# Seventeen Swaps Against FlgA: Reading a Minibinder Interface

Target, FlgA (Flagella basal body P-ring formation protein) from Burkholderiaceae: MQGTYYVAARALSPGEVLTAADLVAHDGDLTQLPLAIITDPGQAVGGTSLVRVAAGLPLRQDMLRSASSVTIGQTVRVVAAGKGFTISSEGSVMNNAGPGQQVRVRLAAGQIVTAVVKDSGTVEIPL

Starting binder, a 72-residue minibinder: SNEEPLEKLGMSDEELKNFFKNNSIEMPAKILKIFLGKPEDLEAFFKELREMKDFLGMSDEELEEFYRALFQ

Structure prediction before any mutation:
């Protein structure tokens, strides 16, 4: 129904990192907009534009890589947690992934494991 | 006292106790092989574990079983 969505304050190029100044809040009928429309500035600020975006265009989640994402070659904290314990180490990311998505990580021992992205610096091995 | 392998893993003594208490021996062995990887690090960890046997509530038989699981 009625709600707040966000448009680009200026033209954005692929690879640009968004700041709060790049978002302009608009009120309107959300049923007239794509389902992936950004309605929370936390979904966009700190993210990277994947595509060219015209000034004034409503921002969609699929246009951006989340600030909480991990990228190929990135060093991350690899965590395994269970009842009453947490183990962690470092690993190197092997595929780009966003929060909640699967990611393959090469550990220092050389083993490749599948984990789930928690945030931009942390992935968790499901136990 | 010296927790060098444990410091790499970020576990307190109580977390280590829970790690072995709440799981079959195979799960701790699998996780440690993933995170430590190197035989020398696994040996150092096992040496520390043996020194903590009474705190962890582990028998000599359980320690031997764990050692075999680590190095298979």
């Amino acid at each position: 129904m009625q709600g707040t969505y966000y448009v680009a304050a200026r033209a954005l190029s692929p690879g640009e990192v968004l700041t709060a100044a790049d978002l302009v809040a608009h009120d309107g009928d959300l049923t007239q907009l794509p389902l992936a429309i950004i309605t929370d500035p936390g979904q966009a600020v700190g993210g990277t534009s994947l595509v060219r975006v015209a000034a004034g265009l409503p921002l969609r989640q699929d246009m951006l890589r989340s600030a909480s994402s991990v990228t190929i070659g990135q060093t991350v904290r690899v965590v395994a947690a269970g009842k009453g314990f947490t183990i962690s180490s470092e690993g190197s990311v092997m595929n780009n992934a966003g929060p909640g998505q699967q990611v393959r990580v090469r550990l220092a021992a050389g083993q490749i494991v599948t984990a789930v992205v928690k945030d931009s610096g942390t992935v968790e091995i499901p136990l | 006292s010296n927790e060098e392998p444990l410091e790499k893993l970020g576990m307190s003594d109580e977390e280590l106790k829970n790690f072995f208490k709440n799981n079959s021996i195979e799960m701790p062995a699998k996780i440690l092989k993933i995170f430590l990887g190197k035989p020398e690090d696994l040996e150092a960890f096992f040496k520390e574990l043996r020194e903590m046997k009474d705190f962890l509530g582990m028998s000599d038989e359980e320690l031997e079983e764990f050692y075999r699981a680590l190095f298979q």

FlgA helps bacteria assemble the P-ring of the flagellum. Every structure and every effect on binding described here is a computational inference, not an observation.

The site on the target is mostly strand. V78, V79, A80, F85, T86, I87, S88, S89, L107, Q111, V113 and I125 lie in strands, while K83, G84, A109 and L127 lie in loops. It is largely greasy, with polar backbone and S88 within reach.

The starting binder meets it with a loop and two helices. In the loop, L9 and M11 pack on I87, and L9 also forms a backbone-to-backbone hydrogen bond with S88. In helix 1, E15 and F19 pack on F85, and the side chains of N18 and N22 hydrogen-bond to the backbone of G84 and K83. In helix 2, I31 covers F85 and L127, and F35 reaches V78, A80, I87, S88, S89 and I125.

Each variant below is compared with the incumbent, the best design so far.

## 1. L9Q and F35M

The first variant puts a polar side chain in the binder's loop (L9Q) and a flexible one in helix 2 (F35M). Does it improve on the start?

Prediction: it ranks far lower, and the start remains the incumbent. L9 and F35 both pack on the target's I87, and F35 covers five more residues. With both swapped, the model no longer settles on a docked arrangement. Q is polar where L was greasy, which probably suits I87 poorly, but the two effects cannot be separated.

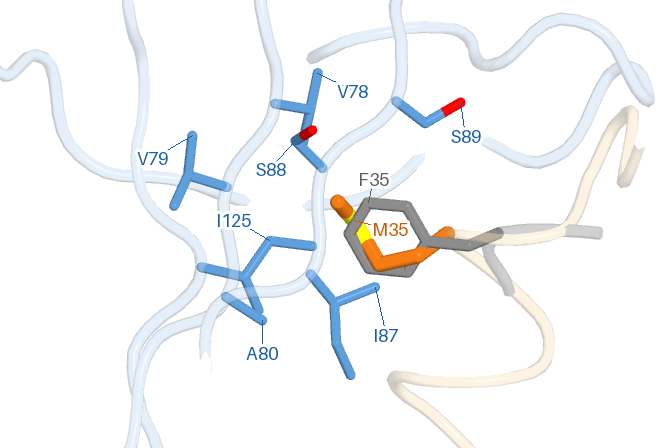
The F35M swap, with the old side chain in gray, the new one in orange and target residues V78, V79, A80, I87, S88, S89 and I125 in blue. Dashes in these pictures mark polar contacts in a single prediction; the text goes by what most predictions agree on, which may be fewer bonds.

## 2. I34F and F35E

Two neighbors in helix 2 change: I34F adds an aromatic ring, and F35E replaces one with a charge. What follows?

Prediction: the variant is predicted to diminish binding, so the start stays. I34 only grazes L107, Q111, V113 and I125, whereas F35 is the broad greasy contact. Neither new side chain is placed with confidence. A likely reason is that E brings charge to a patch that F filled with an aromatic ring.

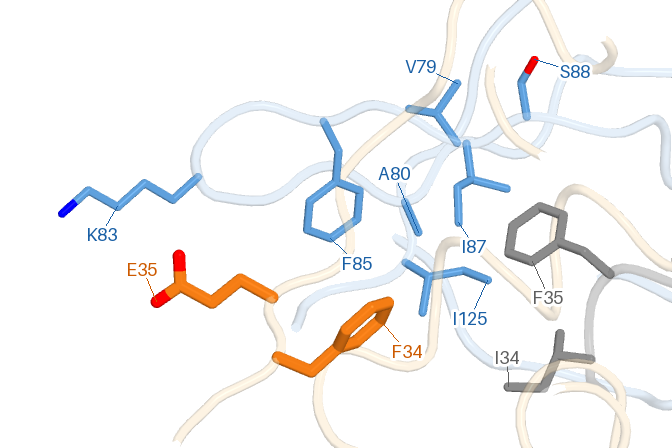
F35E and I34F laid onto the earlier design's pose, near target residues V79, A80, K83, F85, I87, S88 and I125.

## 3. M11L, F19M and N22E

One loop swap (M11L) joins two in helix 1 (F19M, N22E). Is the trio an improvement?

Prediction: it ranks higher and becomes the incumbent. L11 now packs on F85 as well as I87. M19 keeps F85 but gives up I87. E22 trades N22's hydrogen bond to the backbone of K83 for packing on K83 itself, where opposite charges plausibly help. The three arrive together, so none can claim the gain.

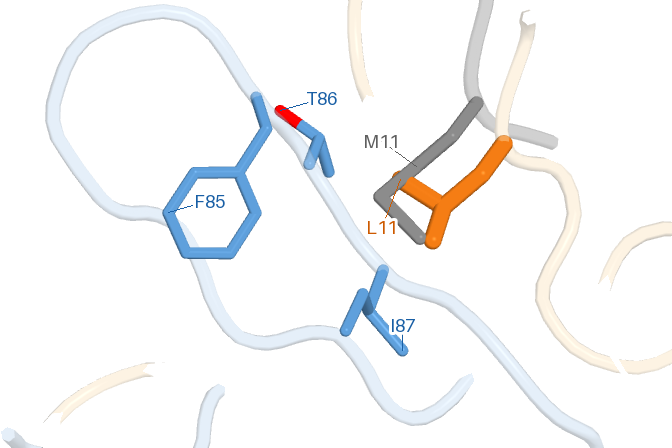
The M11L swap beside target residues F85, T86 and I87.

## 4. E15Q and M27L

E15Q, in helix 1, removes a charge at nearly constant size. M27L, in helix 2, exchanges one greasy side chain for another. How does the pair fare?

Prediction: it ranks far lower, and the incumbent holds. There, E15 packs on F85 while its side chain hydrogen-bonds to the backbone of T86, and M27 also packs on F85. The variant's docking is too uncertain to show which contacts survive. Losing the negative charge at 15 may matter, but M27L could share the blame.

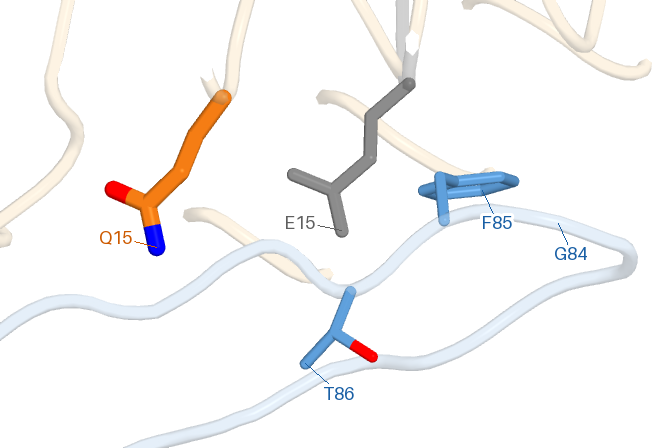
E15Q laid onto the earlier design's pose, with target residues G84, F85 and T86.

## 5. G10N and K38G

G10N gives a bare loop position a polar side chain, and K38G strips one from a loop further along. Better or worse?

Prediction: the variant is predicted to boost binding, and both swaps carry forward. G10 brushes past T86 and S88; N10's side chain hydrogen-bonds to S88, to both its backbone and its side chain. Position 38 has no steady contact before or after. The new polar contacts are the likelier source of the gain, though K38G is not tested alone.

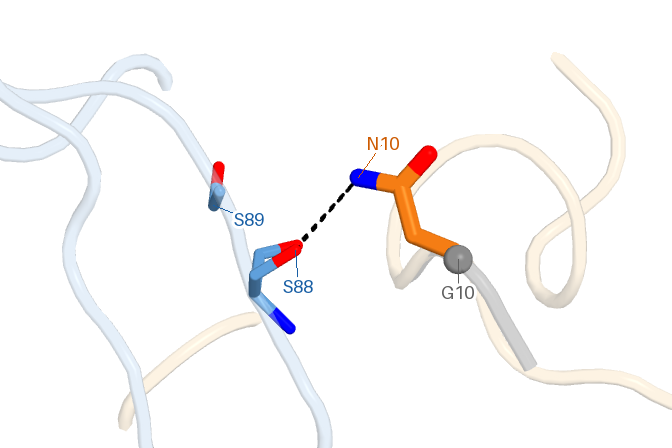
The G10N swap beside target residues S88 and S89.

## 6. L9V, E22D and M27H

Here L9V and E22D shorten side chains in the loop and helix 1, while M27H places a polar ring in helix 2. Does the variant overtake the incumbent?

Prediction: no, it ranks lower. H27 actually gains contacts, with a side-chain hydrogen bond to the backbone of A81 and packing on F85 and L127. Elsewhere there are losses: V9 keeps I87 but not the backbone bond with S88, N10 loses its bond to the S88 backbone, and D22 touches only K83, lightly. The gains at 27 apparently do not compensate.

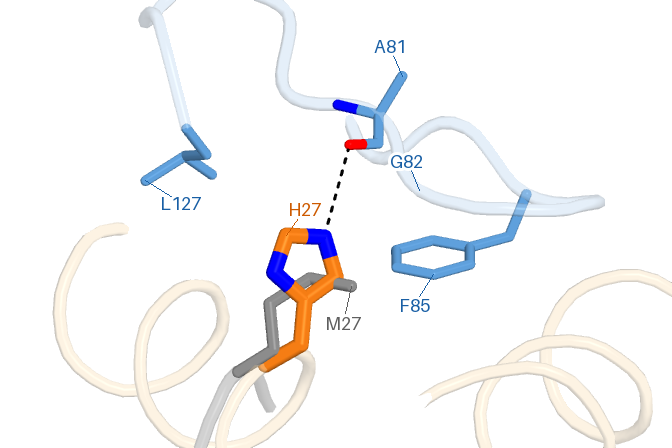
The M27H swap beside target residues A81, G82, F85 and L127.

## 7. L11M and I34E

L11M restores the starting loop residue, and I34E puts a charge in helix 2. What is the result?

Prediction: the variant ranks far lower and is set aside. M11 still packs on F85 and I87. I34, however, packs on I125 and has a backbone hydrogen bond to Q111; E34 loses both and merely skims the area. I31 also loses its packing on F85 and I87. A charge probably fits poorly beside I125.

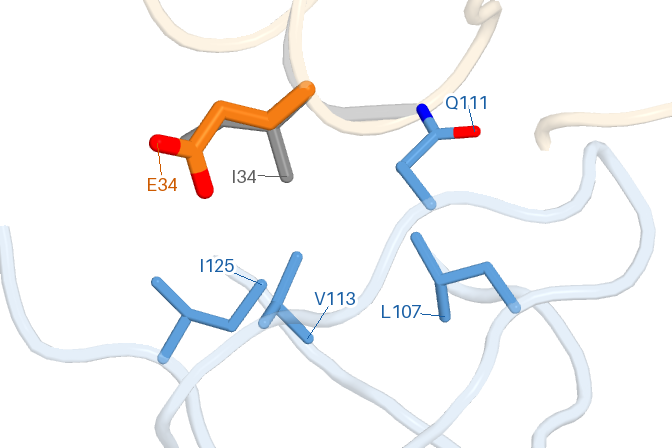
The I34E swap beside target residues L107, Q111, V113 and I125.

## 8. E15D and K33E

E15D shortens an acid in helix 1, and K33E reverses a charge in helix 2. Can the incumbent be beaten this way?

Prediction: the variant is predicted to diminish binding strongly. D15 still packs on F85 but loses the bond to the T86 backbone, and L11 lets go of F85. Position 33 only grazes Q111 in either form. The shorter acid may reach T86 less easily, yet the charge reversal could equally be responsible.

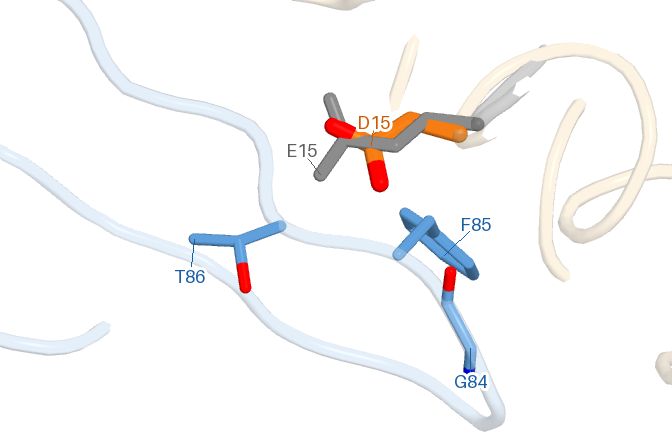
The E15D swap beside target residues G84, F85 and T86.

## 9. L11M, E15A and N18L

L11M returns in the loop, while E15A and N18L replace polar side chains in helix 1 with greasy ones. Where does this land?

Prediction: it ranks lower than the incumbent. M11, A15 and L18 all keep their packing, on F85 and I87, on F85, and on G84 respectively. What disappears is hydrogen bonding: E15's to the backbone of T86, N18's to the backbone of G84, and I34's backbone bond to Q111. A and L have no polar side-chain group to replace the first two.

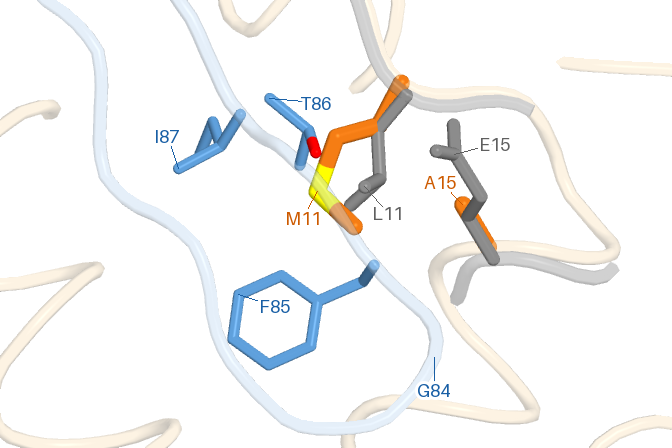
L11M and E15A beside target residues G84, F85, T86 and I87.

## 10. L9I and L11M

Two loop positions exchange one greasy side chain for another. Does it matter?

Prediction: hardly; the variant ranks about level, and the incumbent is kept. I9 and M11 both pack on I87, though M11 misses F85. The backbone bond with S88 passes from residue 9 to N10, whose side-chain bonds to S88 vanish. Gains and losses seem to balance.

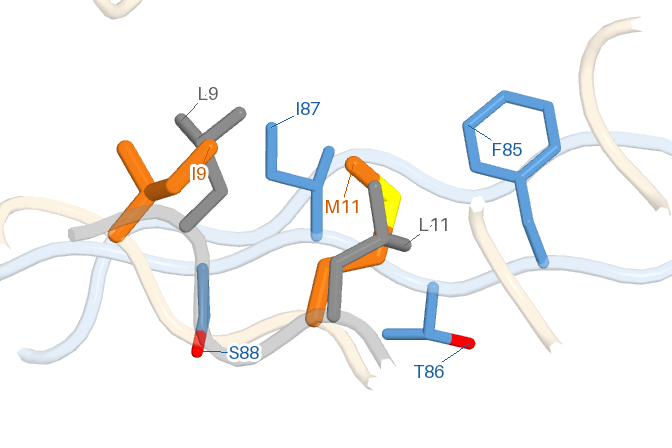
L11M and L9I beside target residues F85, T86, I87 and S88.

## 11. M19F and N23A

M19F brings back the starting aromatic in helix 1, and N23A trims a polar loop residue. Is this a step forward?

Prediction: it ranks lower. F19 regains I87 alongside F85, but L11 loses F85 and I31 loses I87. A23 has no steady contact, whereas N23 packs on K83 and hydrogen-bonds to its backbone. A small greasy side chain cannot replace that bond, a plausible part of the deficit.

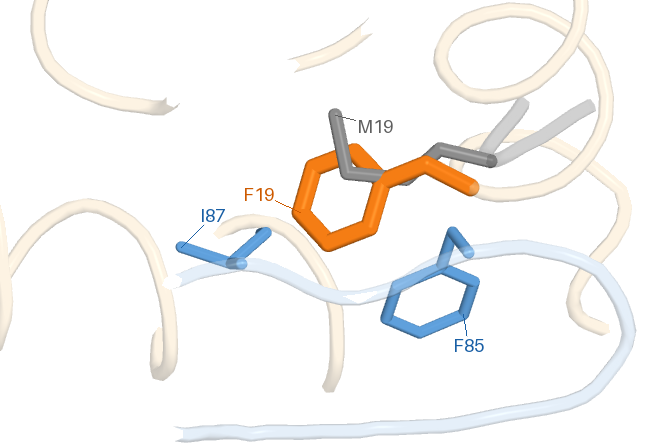
The M19F swap beside target residues F85 and I87.

## 12. L9M, L11F and I31R

L9M and L11F alter the loop's greasy pair, and I31R places a long, charged side chain in helix 2. How does the trio rank?

Prediction: far lower, leaving the incumbent in place. I31 packs on F85, I87 and L127, and L9 and L11 share I87. None of the replacements is confidently docked. R's charge seems a poor match for three greasy neighbors, although the loop swaps may contribute.

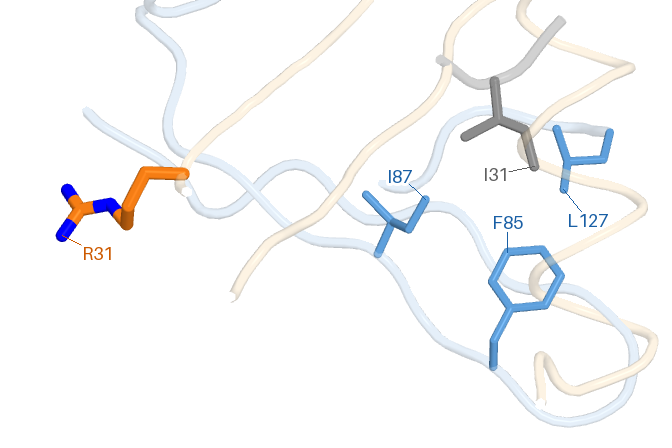
I31R laid onto the earlier design's pose, with target residues F85, I87 and L127.

## 13. E15A and L36F

E15A comes back, now with L36F, a larger side chain in helix 2. Does the new partner change its fortunes?

Prediction: the variant is again predicted to diminish binding. A15 packs on F85 without the bond to the T86 backbone, as in trial 9. F36 grazes Q111 but no longer A109, while M19 gains I87. The missing bond is a reasonable suspect in both variants, each of which carries other swaps.

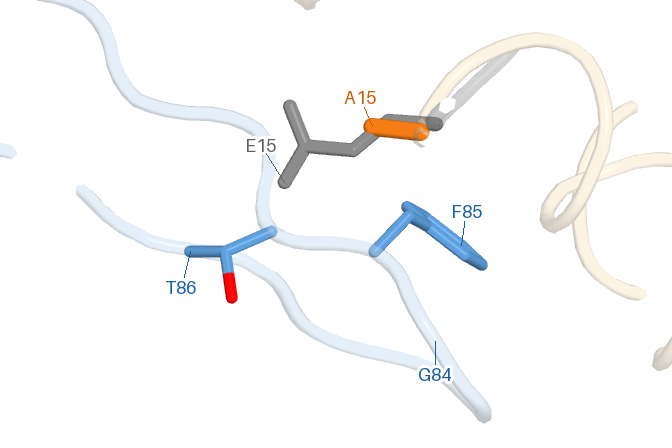
The E15A swap beside target residues G84, F85 and T86.

## 14. I31M and G37M

I31M lengthens a greasy side chain in helix 2, and G37M adds one to the loop after it. Is there room?

Prediction: apparently not, as the variant ranks far lower. I31 packs on F85, I87 and L127, and G37 lightly touches A109 and Q111. No dependable docking emerges with M at both positions. Extra bulk may be the trouble, at either one.

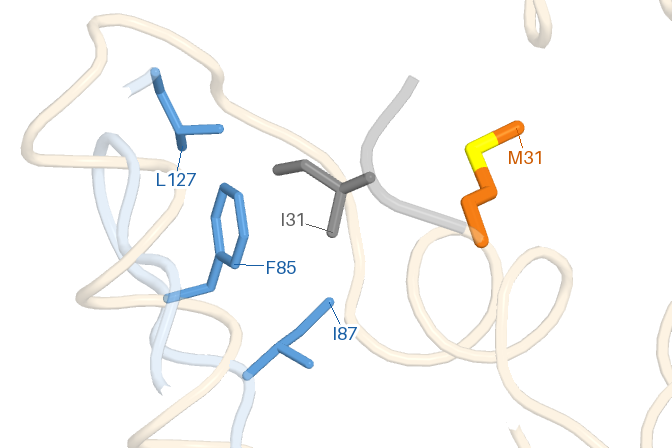
I31M laid onto the earlier design's pose, with target residues F85, I87 and L127.

## 15. F35L and G37A

F35L removes an aromatic ring from helix 2, and G37A adds a single methyl group to the next loop. What does the model say?

Prediction: it ranks far lower, and the incumbent survives. As in the two earlier variants at 35, the replacement is not confidently placed. L is greasy but lacks F's ring, which may leave the broad patch from V78 to I125 less well filled. G37A clouds the verdict.

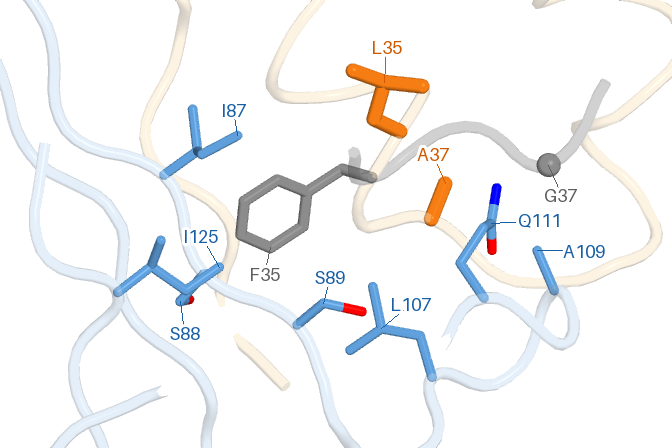
F35L and G37A beside target residues I87, S88, S89, L107, A109, Q111 and I125.

## 16. L9I and E15D

Two swaps seen before, L9I in the loop and E15D in helix 1, now appear together. Do they work better as a pair?

Prediction: yes, the variant ranks higher and becomes the incumbent. D15 keeps both F85 and the bond to the T86 backbone, unlike in trial 8. I9 rests only lightly on I87, S88 and S89, N10 takes over the backbone bond with S88 but loses its side-chain bonds, and L11 loses F85. These contacts do not explain the gain.

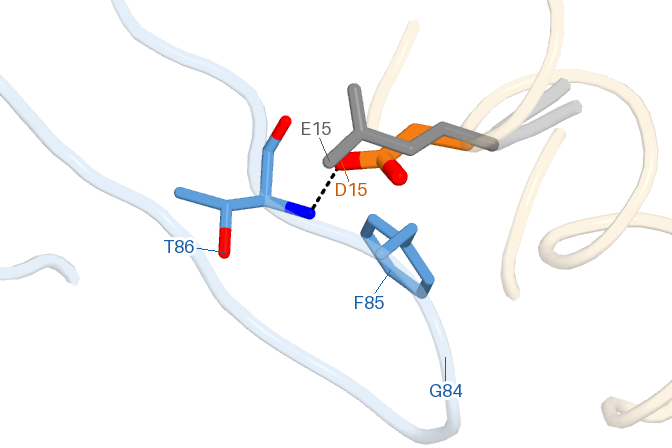
The E15D swap beside target residues G84, F85 and T86.

## 17. I31T and F45L

I31T puts a smaller, more polar side chain in helix 2, and F45L changes a residue in helix 3. Does the incumbent fall?

Prediction: it does; the variant ranks higher and takes its place. T31 keeps F85 and I87 but gives up L127, while I34 gains packing on I125. Position 45 has no steady contact either way. T's smaller size may let the helix sit better, though F45L cannot be ruled out.

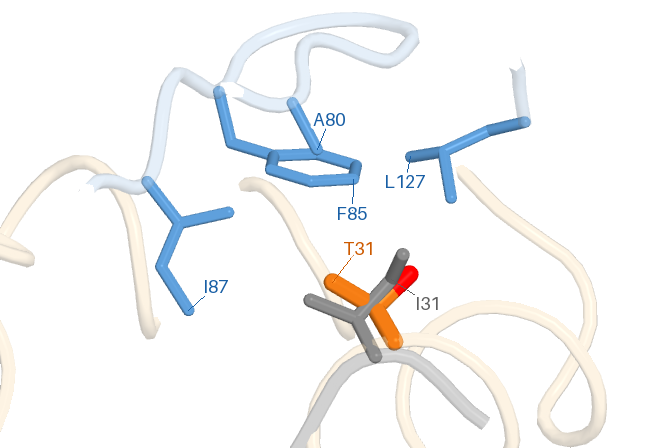
The I31T swap beside target residues A80, F85, I87 and L127.

## The final design

The last variant is the overall best, and it ranks far higher than the start: SNEEPLEKINLSDEDLKNMFKENSIEMPAKTLKIFLGGPEDLEALFKELREMKDFLGMSDEELEEFYRALFQ

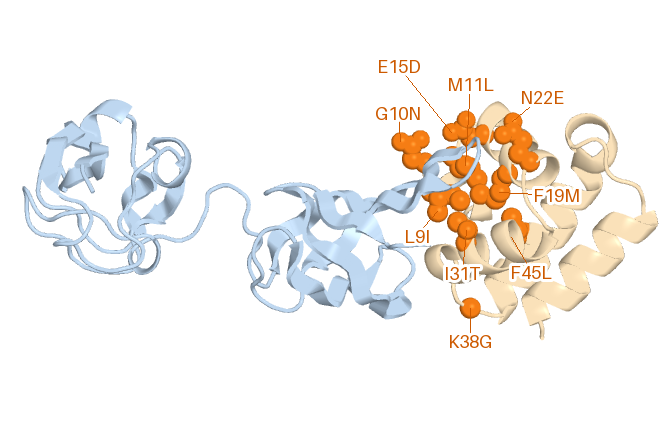
The whole final complex, with the target in pale blue, the binder in pale orange and side chains that differ from the start as orange spheres.

## What this target wants from a binder

The predictions favor a greasy core with polar contacts around it. F35 is the broadest contact, and M, E and L all sit in lower-ranked variants, so an aromatic looks best there. I34 should stay greasy beside I125, with its backbone bonded to Q111. At 31, T appears in a gain, while the longer M and R appear in large losses.

In the loop, L or I suits position 9 and L suits 11, both against I87; M at 11 may be nearly as good. N10 bonds to S88 through its side chain or its backbone.

In helix 1, position 15 favors an acid that packs on F85 and bonds to the T86 backbone. E and D both serve, though D also appears in one large loss; A and Q appear only in losses. N18 and N23 are worth keeping for their bonds to the backbone of G84 and K83, and E22 suits the positively charged K83.

The patterns to avoid are charge at 31, 34 or 35 and added bulk at G37. Nearly all of this rests on swaps made together, so each lesson is a lead to test singly, not a settled rule.